# Fitting a nanobody to a helical patch on YALI0B11308p

A surface that mixes hydrocarbon with charge poses a chemical problem. Burying nonpolar side chains is favorable, but covering the polar groups beside them strips away water that the binder must compensate for. The site considered here, on the Yarrowia protein YALI0B11308p, is such a surface: two helices and their adjoining loops present isoleucine, leucine and proline among lysines and serines.

Target sequence: MAQTLTSIKDFLATCSRDDVESVTVKYSANDTKFKIRCPRMLYTLTVDDRTKADKIVQSLPSSIKIIKIGK

Starting nanobody: QVQLQESGGGLVQAGGSLRLSCAASGRTPNLIDEGWFRQAPGKEREFVAAVEVILETKYNADSVKGRFTISRDNAKNTVSLQMNSLKPEDTAVYYCAAEVFSSGVSSFEYYWGQGTQVTVSS

Computed backbone of the complex, before any changes:
Amino acid sequence: MAQTLTSIKDFLATCSRDDVESVTVKYSANDTKFKIRCPRMLYTLTVDDRTKADKIVQSLPSSIKIIKIGK
Amino acid sequence: QVQLQESGGGLVQAGGSLRLSCAASGRTPNLIDEGWFRQAPGKEREFVAAVEVILETKYNADSVKGRFTISRDNAKNTVSLQMNSLKPEDTAVYYCAAEVFSSGVSSFEYYWGQGTQVTVSS
Repeated sequence: MAQTLTSIKDFLATCSRDDVESVTVKYSANDTKFKIRCPRMLYTLTVDDRTKADKIVQSLPSSIKIIKIGK
Repeated sequence: QVQLQESGGGLVQAGGSLRLSCAASGRTPNLIDEGWFRQAPGKEREFVAAVEVILETKYNADSVKGRFTISRDNAKNTVSLQMNSLKPEDTAVYYCAAEVFSSGVSSFEYYWGQGTQVTVSS
């Protein structure tokens, strides 16, 4: 199952769930995708500005396994 | 620690305009949302407008759409509310509010200013 997120509050709230396995940050030429992996769900936030993406990375909960790809 | 200071309130005639500003100071590492609520005497505090700080999405209550415009200066951590076509029913104390996410404890915190009076005379 997959779900698209469109707000930072929803993204950070989802990152704070107890069942989060990892967050993947995939840097691409035109966007950066943040994927929250849960056992049965994948949540995706897409950001088109690298500066905004960097701010989101700084806001991630410190306890989460973070995987960075393409940087 | 986040402190919010409103300014720009006052007395204005109906149909007039006013611009509120709110400066955030202190520890503001992860401001998520910043905006405005208002409370008239004897009424519940109600949402007016907000901006999501990182994505810059703006939200307005239906009662003020087309009349109020929220904007944010990210460099100064300042949010402003331009209020046009003011009506007597806009009379209230206007509060700046901020939501902060603390990544170390994975929690949201809410902060309020002390309020600024806006009075719209007929």

Everything said here about binding, structures and outcomes alike, comes from computation rather than measurement. Residues are numbered sequentially along each chain, not by an antibody scheme.

Initially, the binder's Ile32 in CDR1 and Phe108 in CDR3 cover the target helix bearing Ile8, Lys9 and Leu12. The CDR2 residues Glu52, Ile54 and Leu55 gather around target Ile8. In CDR3, Glu99 and Tyr110 engage target Lys9, while Phe101 and Ser103 reach the target loop containing Pro61 and Ser62.

Each trial mutates the reference, meaning the best nanobody so far, and is compared with it.

## Trial 1: N30S, I54F, E99W

With N30S, I54F and E99W, computed binding goes down. In the reference, Ile54 rests against target Ile8, Lys52 and Ile56, Glu99 forms a salt bridge with target Lys9, and Asn30 is peripheral. The aromatic replacements may be too bulky, but the variant has no reliable pose in which to check this.

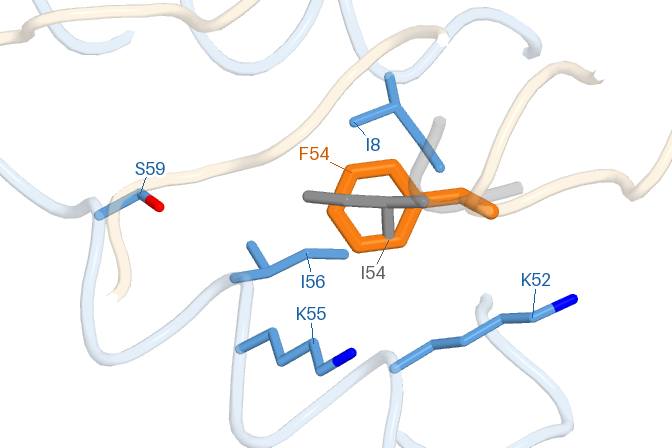
Close-up of I54F, with the old side chain gray, the new one orange, and target Ile8, Lys52, Lys55, Ile56 and Ser59 blue. Each close-up shows one of several predicted models, with close polar atoms joined by dashes; the text follows the consensus of the predictions, so the two can differ.

## Trial 2: K58T

K58T leaves computed binding about the same. Neither lysine nor threonine at this CDR2 position makes lasting contact with the target, which probably explains the indifference. The starting design remains the reference.

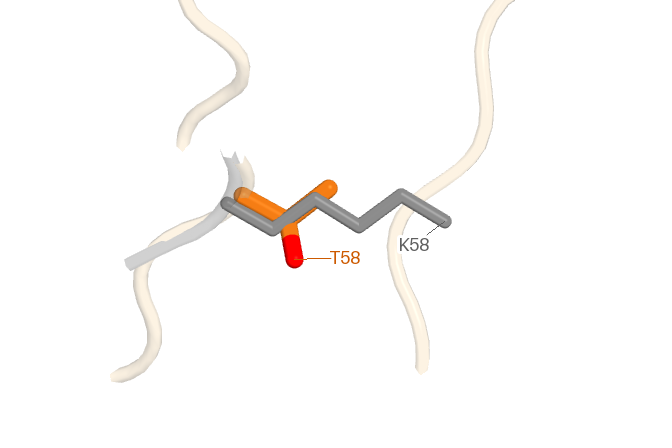
The K58T mutation, with no target residue near enough to draw.

## Trial 3: I32E, E52Y, F108L

The combination of I32E, E52Y and F108L is predicted to destabilize the complex. Ile32 and Phe108 both cover target Lys9 and Leu12 in the reference, and Glu52 lies against target Ile8. The variant's placement is uncertain. A carboxylate at binder position 32 could be costly to bury, although either other mutation may contribute.

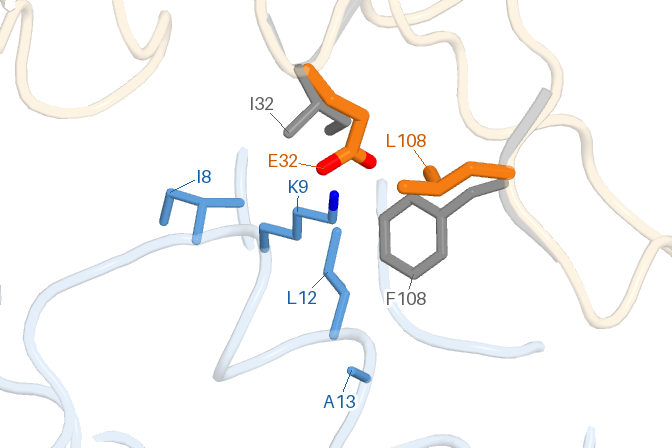
F108L and I32E laid onto the reference pose, beside target Ile8, Lys9, Leu12 and Ala13.

## Trial 4: F101W, S103R, S106A

The modelled interface improves with F101W, S103R and S106A, and this variant becomes the reference. Trp101 keeps the phenylalanine's contacts with target Leu12 and Pro61 and also reaches Ser59, hydrogen bonding to its backbone. Tryptophan plausibly suits this boundary because it combines a broad nonpolar face with an NH donor.

Where Ser103 makes a backbone-to-backbone hydrogen bond with target Ser62, Arg103 lies against that serine and bonds to the target backbone at Gln58 and Leu60. Carbonyls near a helix end are often available to donors such as arginine. Ala106 settles against target Ser16 and Pro61, which Ser106 only grazes. Elsewhere, target Lys52 gains a backbone hydrogen bond with binder Leu55 and loses contact with binder Ile54. No single mutation can take the credit.

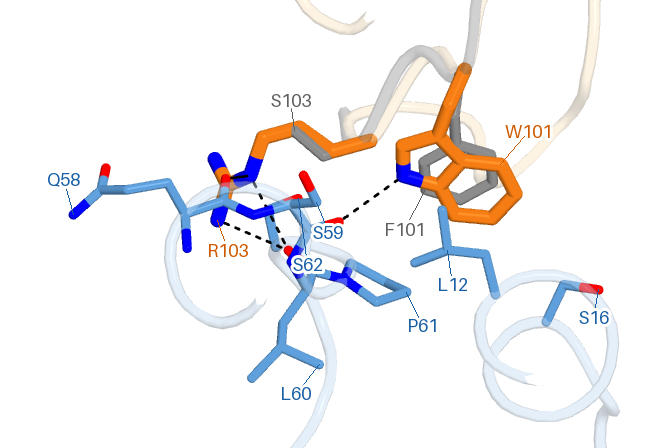
F101W and S103R with target Leu12, Ser16 and Gln58 through Ser62.

## Trial 5: E56Q, R103K, F108L

Computed binding goes down sharply with E56Q, R103K and F108L, and no dependable pose emerges. Lysine keeps the charge of Arg103 but may not reproduce its hydrogen bonds, while leucine offers less surface than Phe108 to target Lys9, Leu12 and Ala13. Glu56 only brushes target Lys52 in the reference.

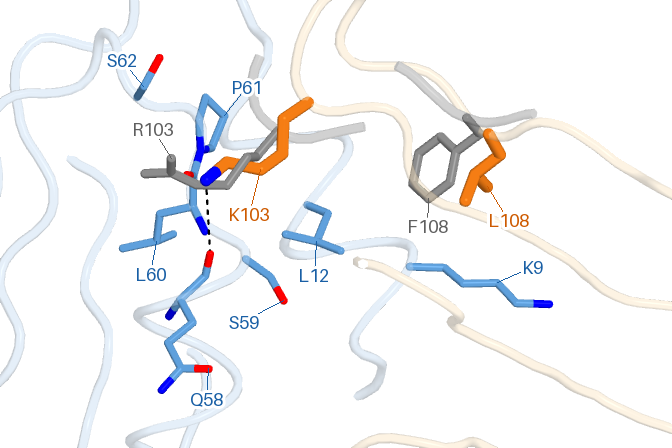
R103K and F108L near target Lys9, Leu12 and Gln58 through Ser62.

## Trial 6: N30D, E52F, R103Y

Together, N30D, E52F and R103Y are predicted to destabilize the complex greatly. They replace Arg103, which bonds to the target backbone, Glu52 beside target Ile8, and the marginal Asn30. Losing the arginine is a plausible cause, but the new contacts cannot be established.

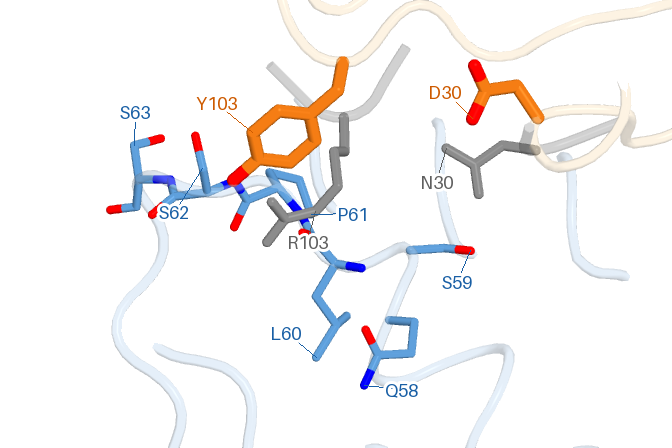
R103Y and N30D superimposed on the reference pose, with target Gln58 through Ser63.

## Trial 7: I32R, E56D

Under I32R and E56D, the modelled interface deteriorates severely, leaving no trustworthy pose. Ile32 sits against target Ile8 and Leu12, a nonpolar spot likely to disfavor a long, charged arginine. Shortening Glu56, at the fringe near target Lys52, seems milder but is not tested separately.

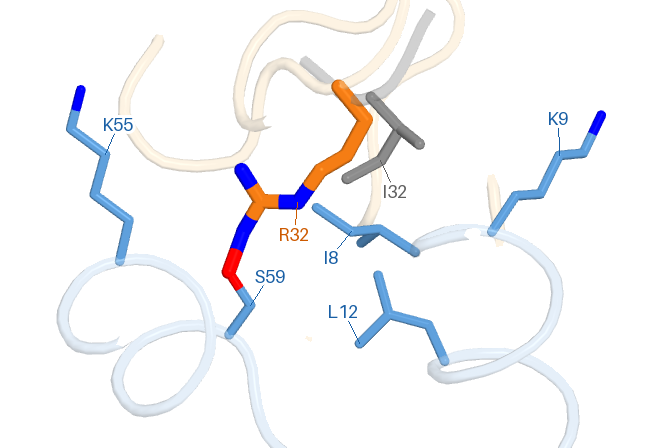
I32R among target Ile8, Lys9, Leu12, Lys55 and Ser59.

## Trial 8: I54V

I54V alone makes computed binding go down. Ile54 touches target Ile8 and Ile56, whereas Val54 touches Ile8 and Lys52. Valine is smaller by just a methylene group, so the result suggests that reaching the nonpolar Ile56 matters. Isoleucine stays in the reference.

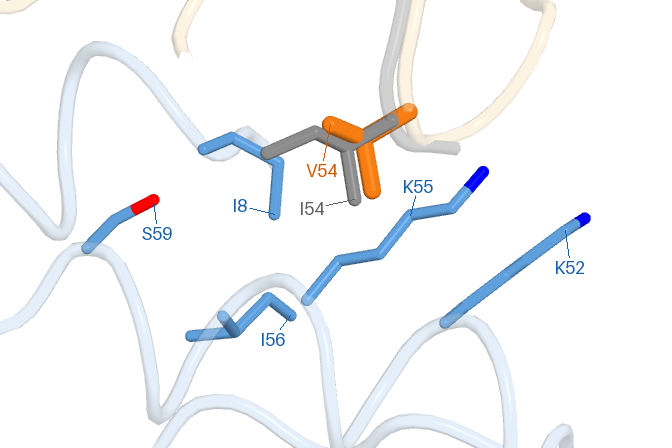
I54V beside target Ile8, Lys52, Lys55, Ile56 and Ser59.

## Trial 9: L55V, G104E, A106G

The set L55V, G104E and A106G is predicted to destabilize the complex strongly. In the reference, Leu55 meets target Ile8, Ala106 meets target Ser16 and Pro61, and Gly104 skims target Ser62. Trimming the leucine and alanine may remove useful packing, and replacing glycine may restrict the loop, but the variant's geometry is unresolved.

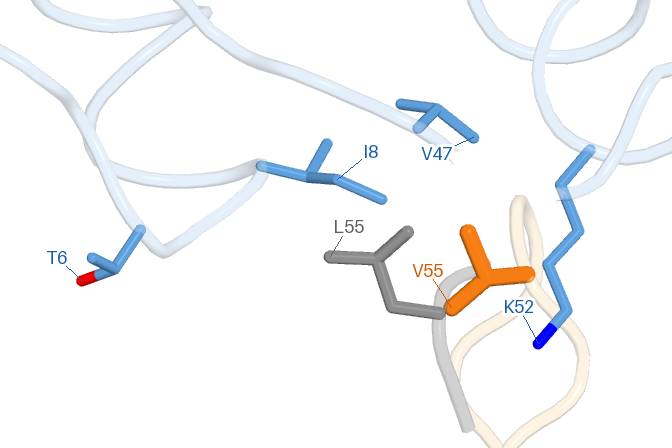
L55V with target Thr6, Ile8, Val47 and Lys52.

## Trial 10: G104H, V105R

Computed binding goes up with G104H and V105R, and both join the reference. His104 hydrogen bonds to target Ser62, with which the glycine has only slight contact. Binder position 105 has no persistent partner as either valine or arginine. The new bond is the visible explanation, though an indirect effect of Arg105 remains possible.

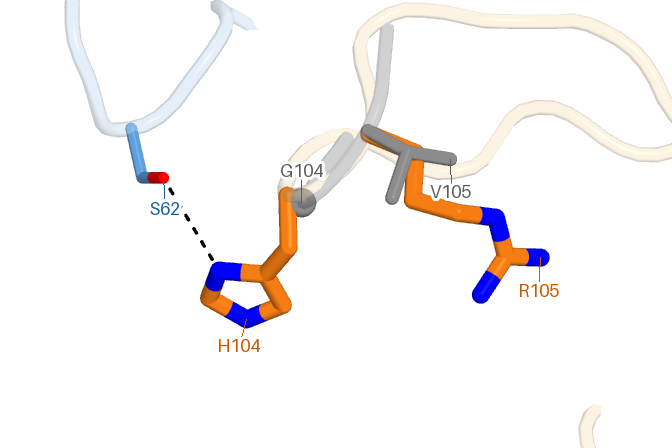
G104H and V105R shown with target Ser62.

## Trial 11: D33G, E99W, W101M

The modelled interface deteriorates greatly with D33G, E99W and W101M, and the nanobody cannot be placed reliably. Methionine lacks the ring and NH that Trp101 presents to target Leu12, Ser59 and Pro61. The other mutations remove acidic groups near target Lys9, including its salt-bridge partner, so several causes are possible.

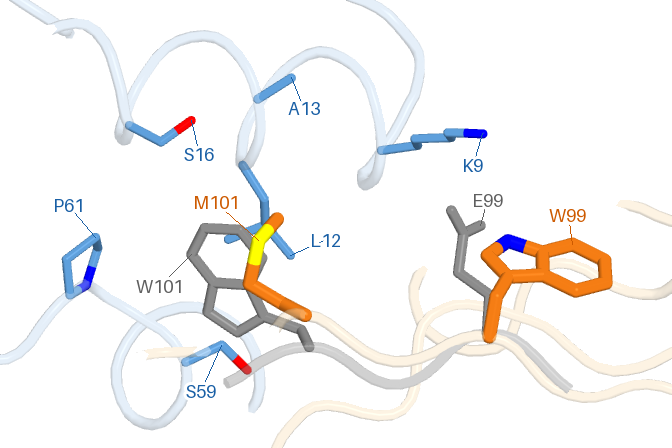
W101M and E99W laid onto the reference pose, near target Lys9, Leu12, Ser59 and Pro61.

## Trial 12: E99D, H104V

Computed binding holds roughly steady with E99D and H104V, and neither is kept. Asp99 preserves the salt bridge to target Lys9 without the glutamate's packing, and Val104 gives up the hydrogen bond to target Ser62. These lost interactions may be worth little, or may be offset in ways the contacts do not show.

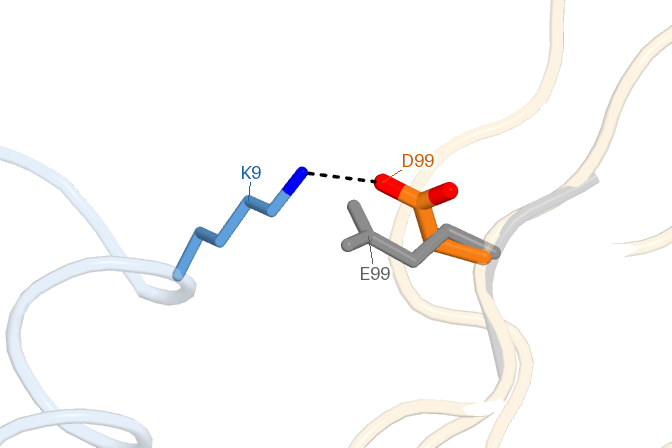
E99D next to target Lys9.

## Trial 13: L55E, E99G, R103W

L55E, E99G and R103W send computed binding steeply down. They put a charge where Leu55 meets target Ile8, delete a side chain facing target Lys9, and remove the arginine that bonds to target Gln58 and Leu60. Each could be harmful, and there is no credible pose to help distinguish them.

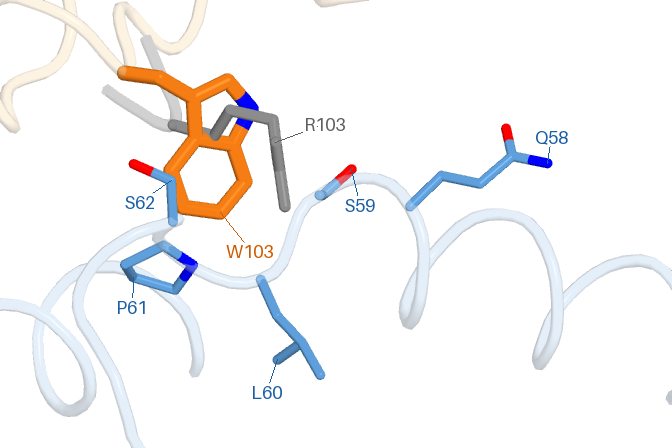
R103W overlaid on the reference pose, with target Gln58 through Ser62.

## Trial 14: E52G, R103Y, Y110S

Introducing E52G, R103Y and Y110S is predicted to destabilize the complex severely. Arg103, whose backbone also bonds to target Ser62 in this reference, is again replaced. So are Glu52 against target Ile8 and Tyr110 at the edge of target Lys9. With the bound arrangement uncertain, the arginine is a recurring suspect rather than an isolated cause.

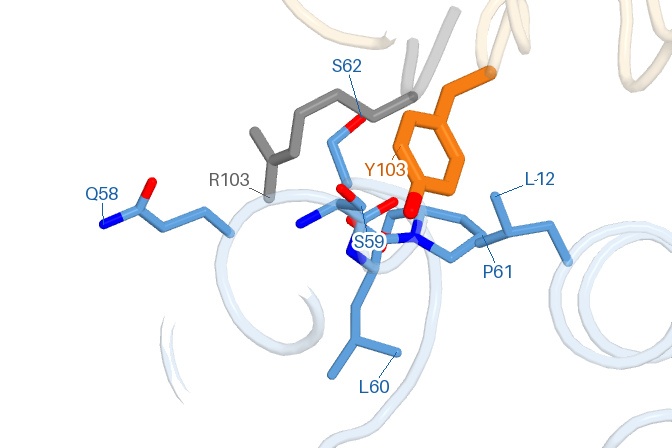
R103Y placed on the reference pose, near target Leu12 and Gln58 through Ser62.

## Trial 15: E99I

With E99I alone, the modelled interface improves, and Ile99 enters the reference. The salt bridge to target Lys9 disappears, but isoleucine still lies against that residue. Lysine has a long hydrocarbon stem, and a salt bridge often does little more than repay the cost of dehydrating its charges. A compact nonpolar side chain may therefore be the better partner here.

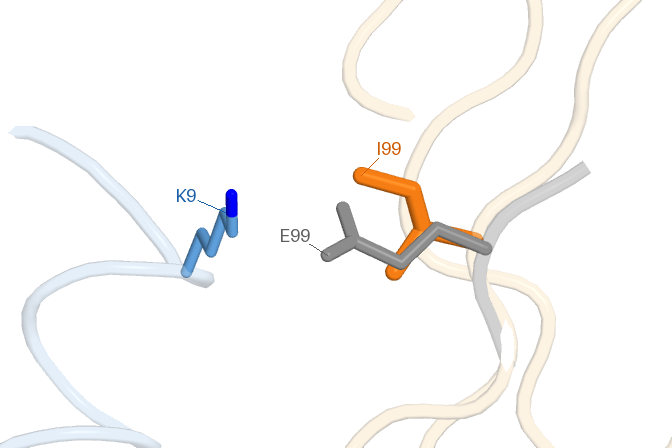
E99I alongside target Lys9.

## Trial 16: E52Y, L55Y, W101H

Computed binding goes far down with E52Y, L55Y and W101H, and no pose is well defined. Glu52 and Leu55 flank target Ile8 in the reference, with Leu55 also reaching target Val47. Tyrosines might crowd this region, while histidine probably covers target Leu12 and Pro61 less fully than Trp101 does.

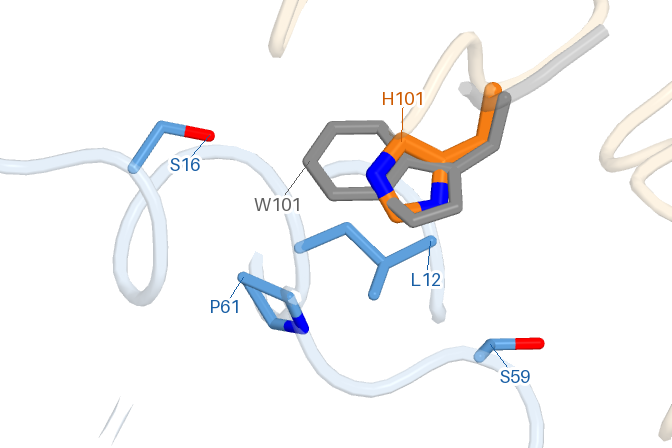
W101H laid onto the reference pose, with target Leu12, Ser16, Ser59 and Pro61.

## Trial 17: I54Y, W101Y, R103I

I54Y, W101Y and R103I make the modelled interface deteriorate drastically. The new contacts are unknown, but tyrosine may fit poorly where Ile54 meets target Ile8 and Ile56. The other mutations replace the side chains that bond to the target backbone from Gln58 to Leu60.

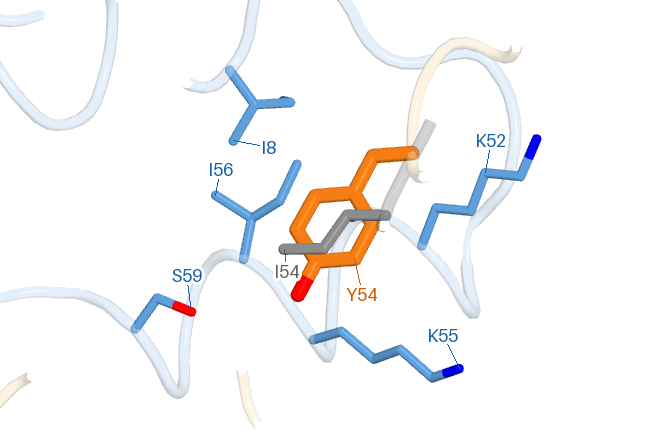
I54Y among target Ile8, Lys52, Lys55, Ile56 and Ser59.

## Trial 18: D33E, L55Y, R103T

Combining D33E, L55Y and R103T is predicted to destabilize the complex greatly. Thr103 touches target Ser59 but makes none of the arginine's hydrogen bonds. Tyr55 contacts target Ile8 and Lys52, losing the leucine's reach to Val47 and its backbone bond to Lys52. Glu33, like Asp33, only grazes target Lys9.

The changes spread: binder Glu52, Ile54 and Ile99 lose their packing against target Ile8, Ile56 and Lys9, respectively. Binder Asn30 gains a hydrogen bond to target Ser59, and Ile54 now meets target Lys52, apparently without making up the loss.

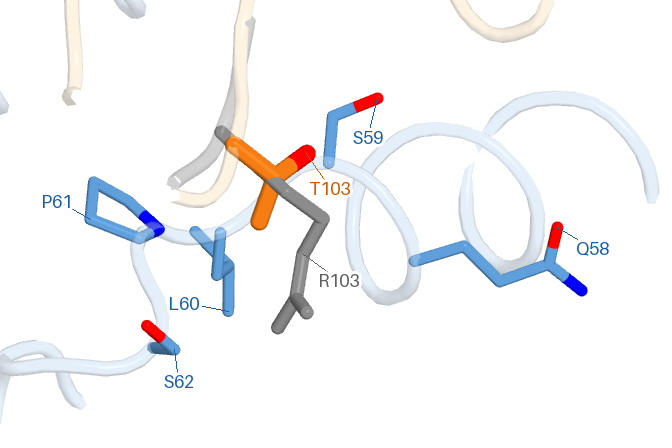
R103T facing target Gln58 through Ser62.

## Trial 19: D33E, S107T, E109S

With D33E, S107T and E109S, computed binding goes up, and all are carried forward. None of the new side chains contacts the target consistently, and of the old ones only Asp33 brushes it, at Lys9. Binder Ile54 does gain contact with target Lys52 and Lys55. A shift in loop shape is conceivable, but contacts at the mutated positions do not explain the gain.

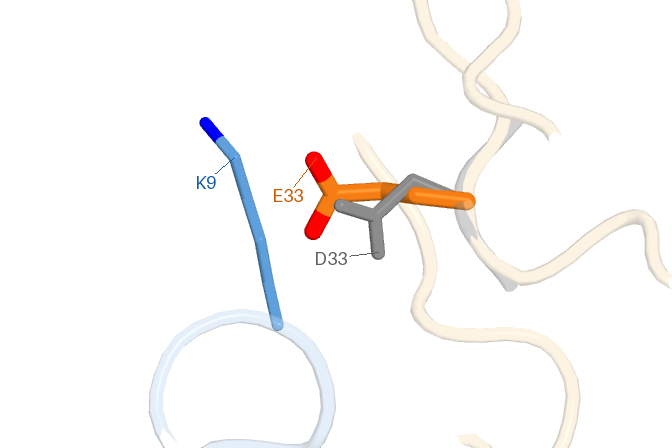
D33E shown with target Lys9.

## The resulting design

The best design carries D33E, E99I, F101W, S103R, G104H, V105R, S106A, S107T and E109S. Its computed binding is far above that of the starting nanobody, and its interface is predicted with confidence. In this model, binder Glu52 also hydrogen bonds to the backbone of target Ile8, and binder Glu56 forms a salt bridge with target Lys52.

Final nanobody: QVQLQESGGGLVQAGGSLRLSCAASGRTPNLIEEGWFRQAPGKEREFVAAVEVILETKYNADSVKGRFTISRDNAKNTVSLQMNSLKPEDTAVYYCAAIVWSRHRATFSYYWGQGTQVTVSS

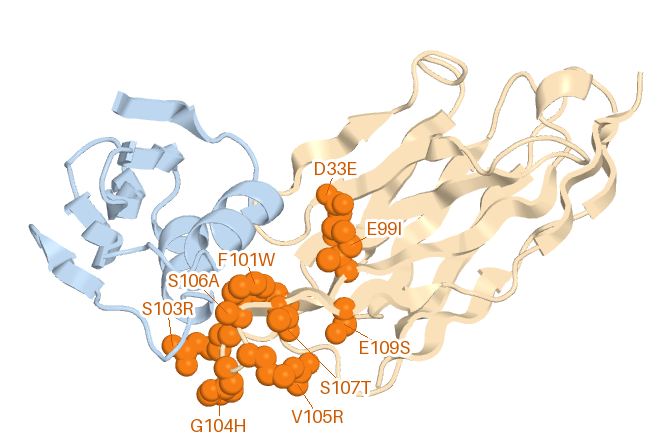
The whole final complex, with the target pale blue, the binder pale orange and side chains that differ from the start as orange spheres.

## What this target asks of a binder

The predictions favor nonpolar cover for the target's helices: binder Ile32 and Phe108 around target Leu12, and binder Ile54 and Leu55 around target Ile8. Single mutations show that isoleucine is preferred to valine at binder position 54, and to glutamate at position 99, against target Lys9.

Along the target stretch from Gln58 to Ser62, they favor hydrogen bonding from binder Trp101, Arg103 and perhaps His104, with a small Ala106 beside target Pro61.

They argue against charges at binder positions 32 and 55, aromatic bulk at 52, 54, 55 and 99, a smaller side chain at 108, and replacement of Trp101 or Arg103. These cautions are less certain, because each comes from mutations made in combination.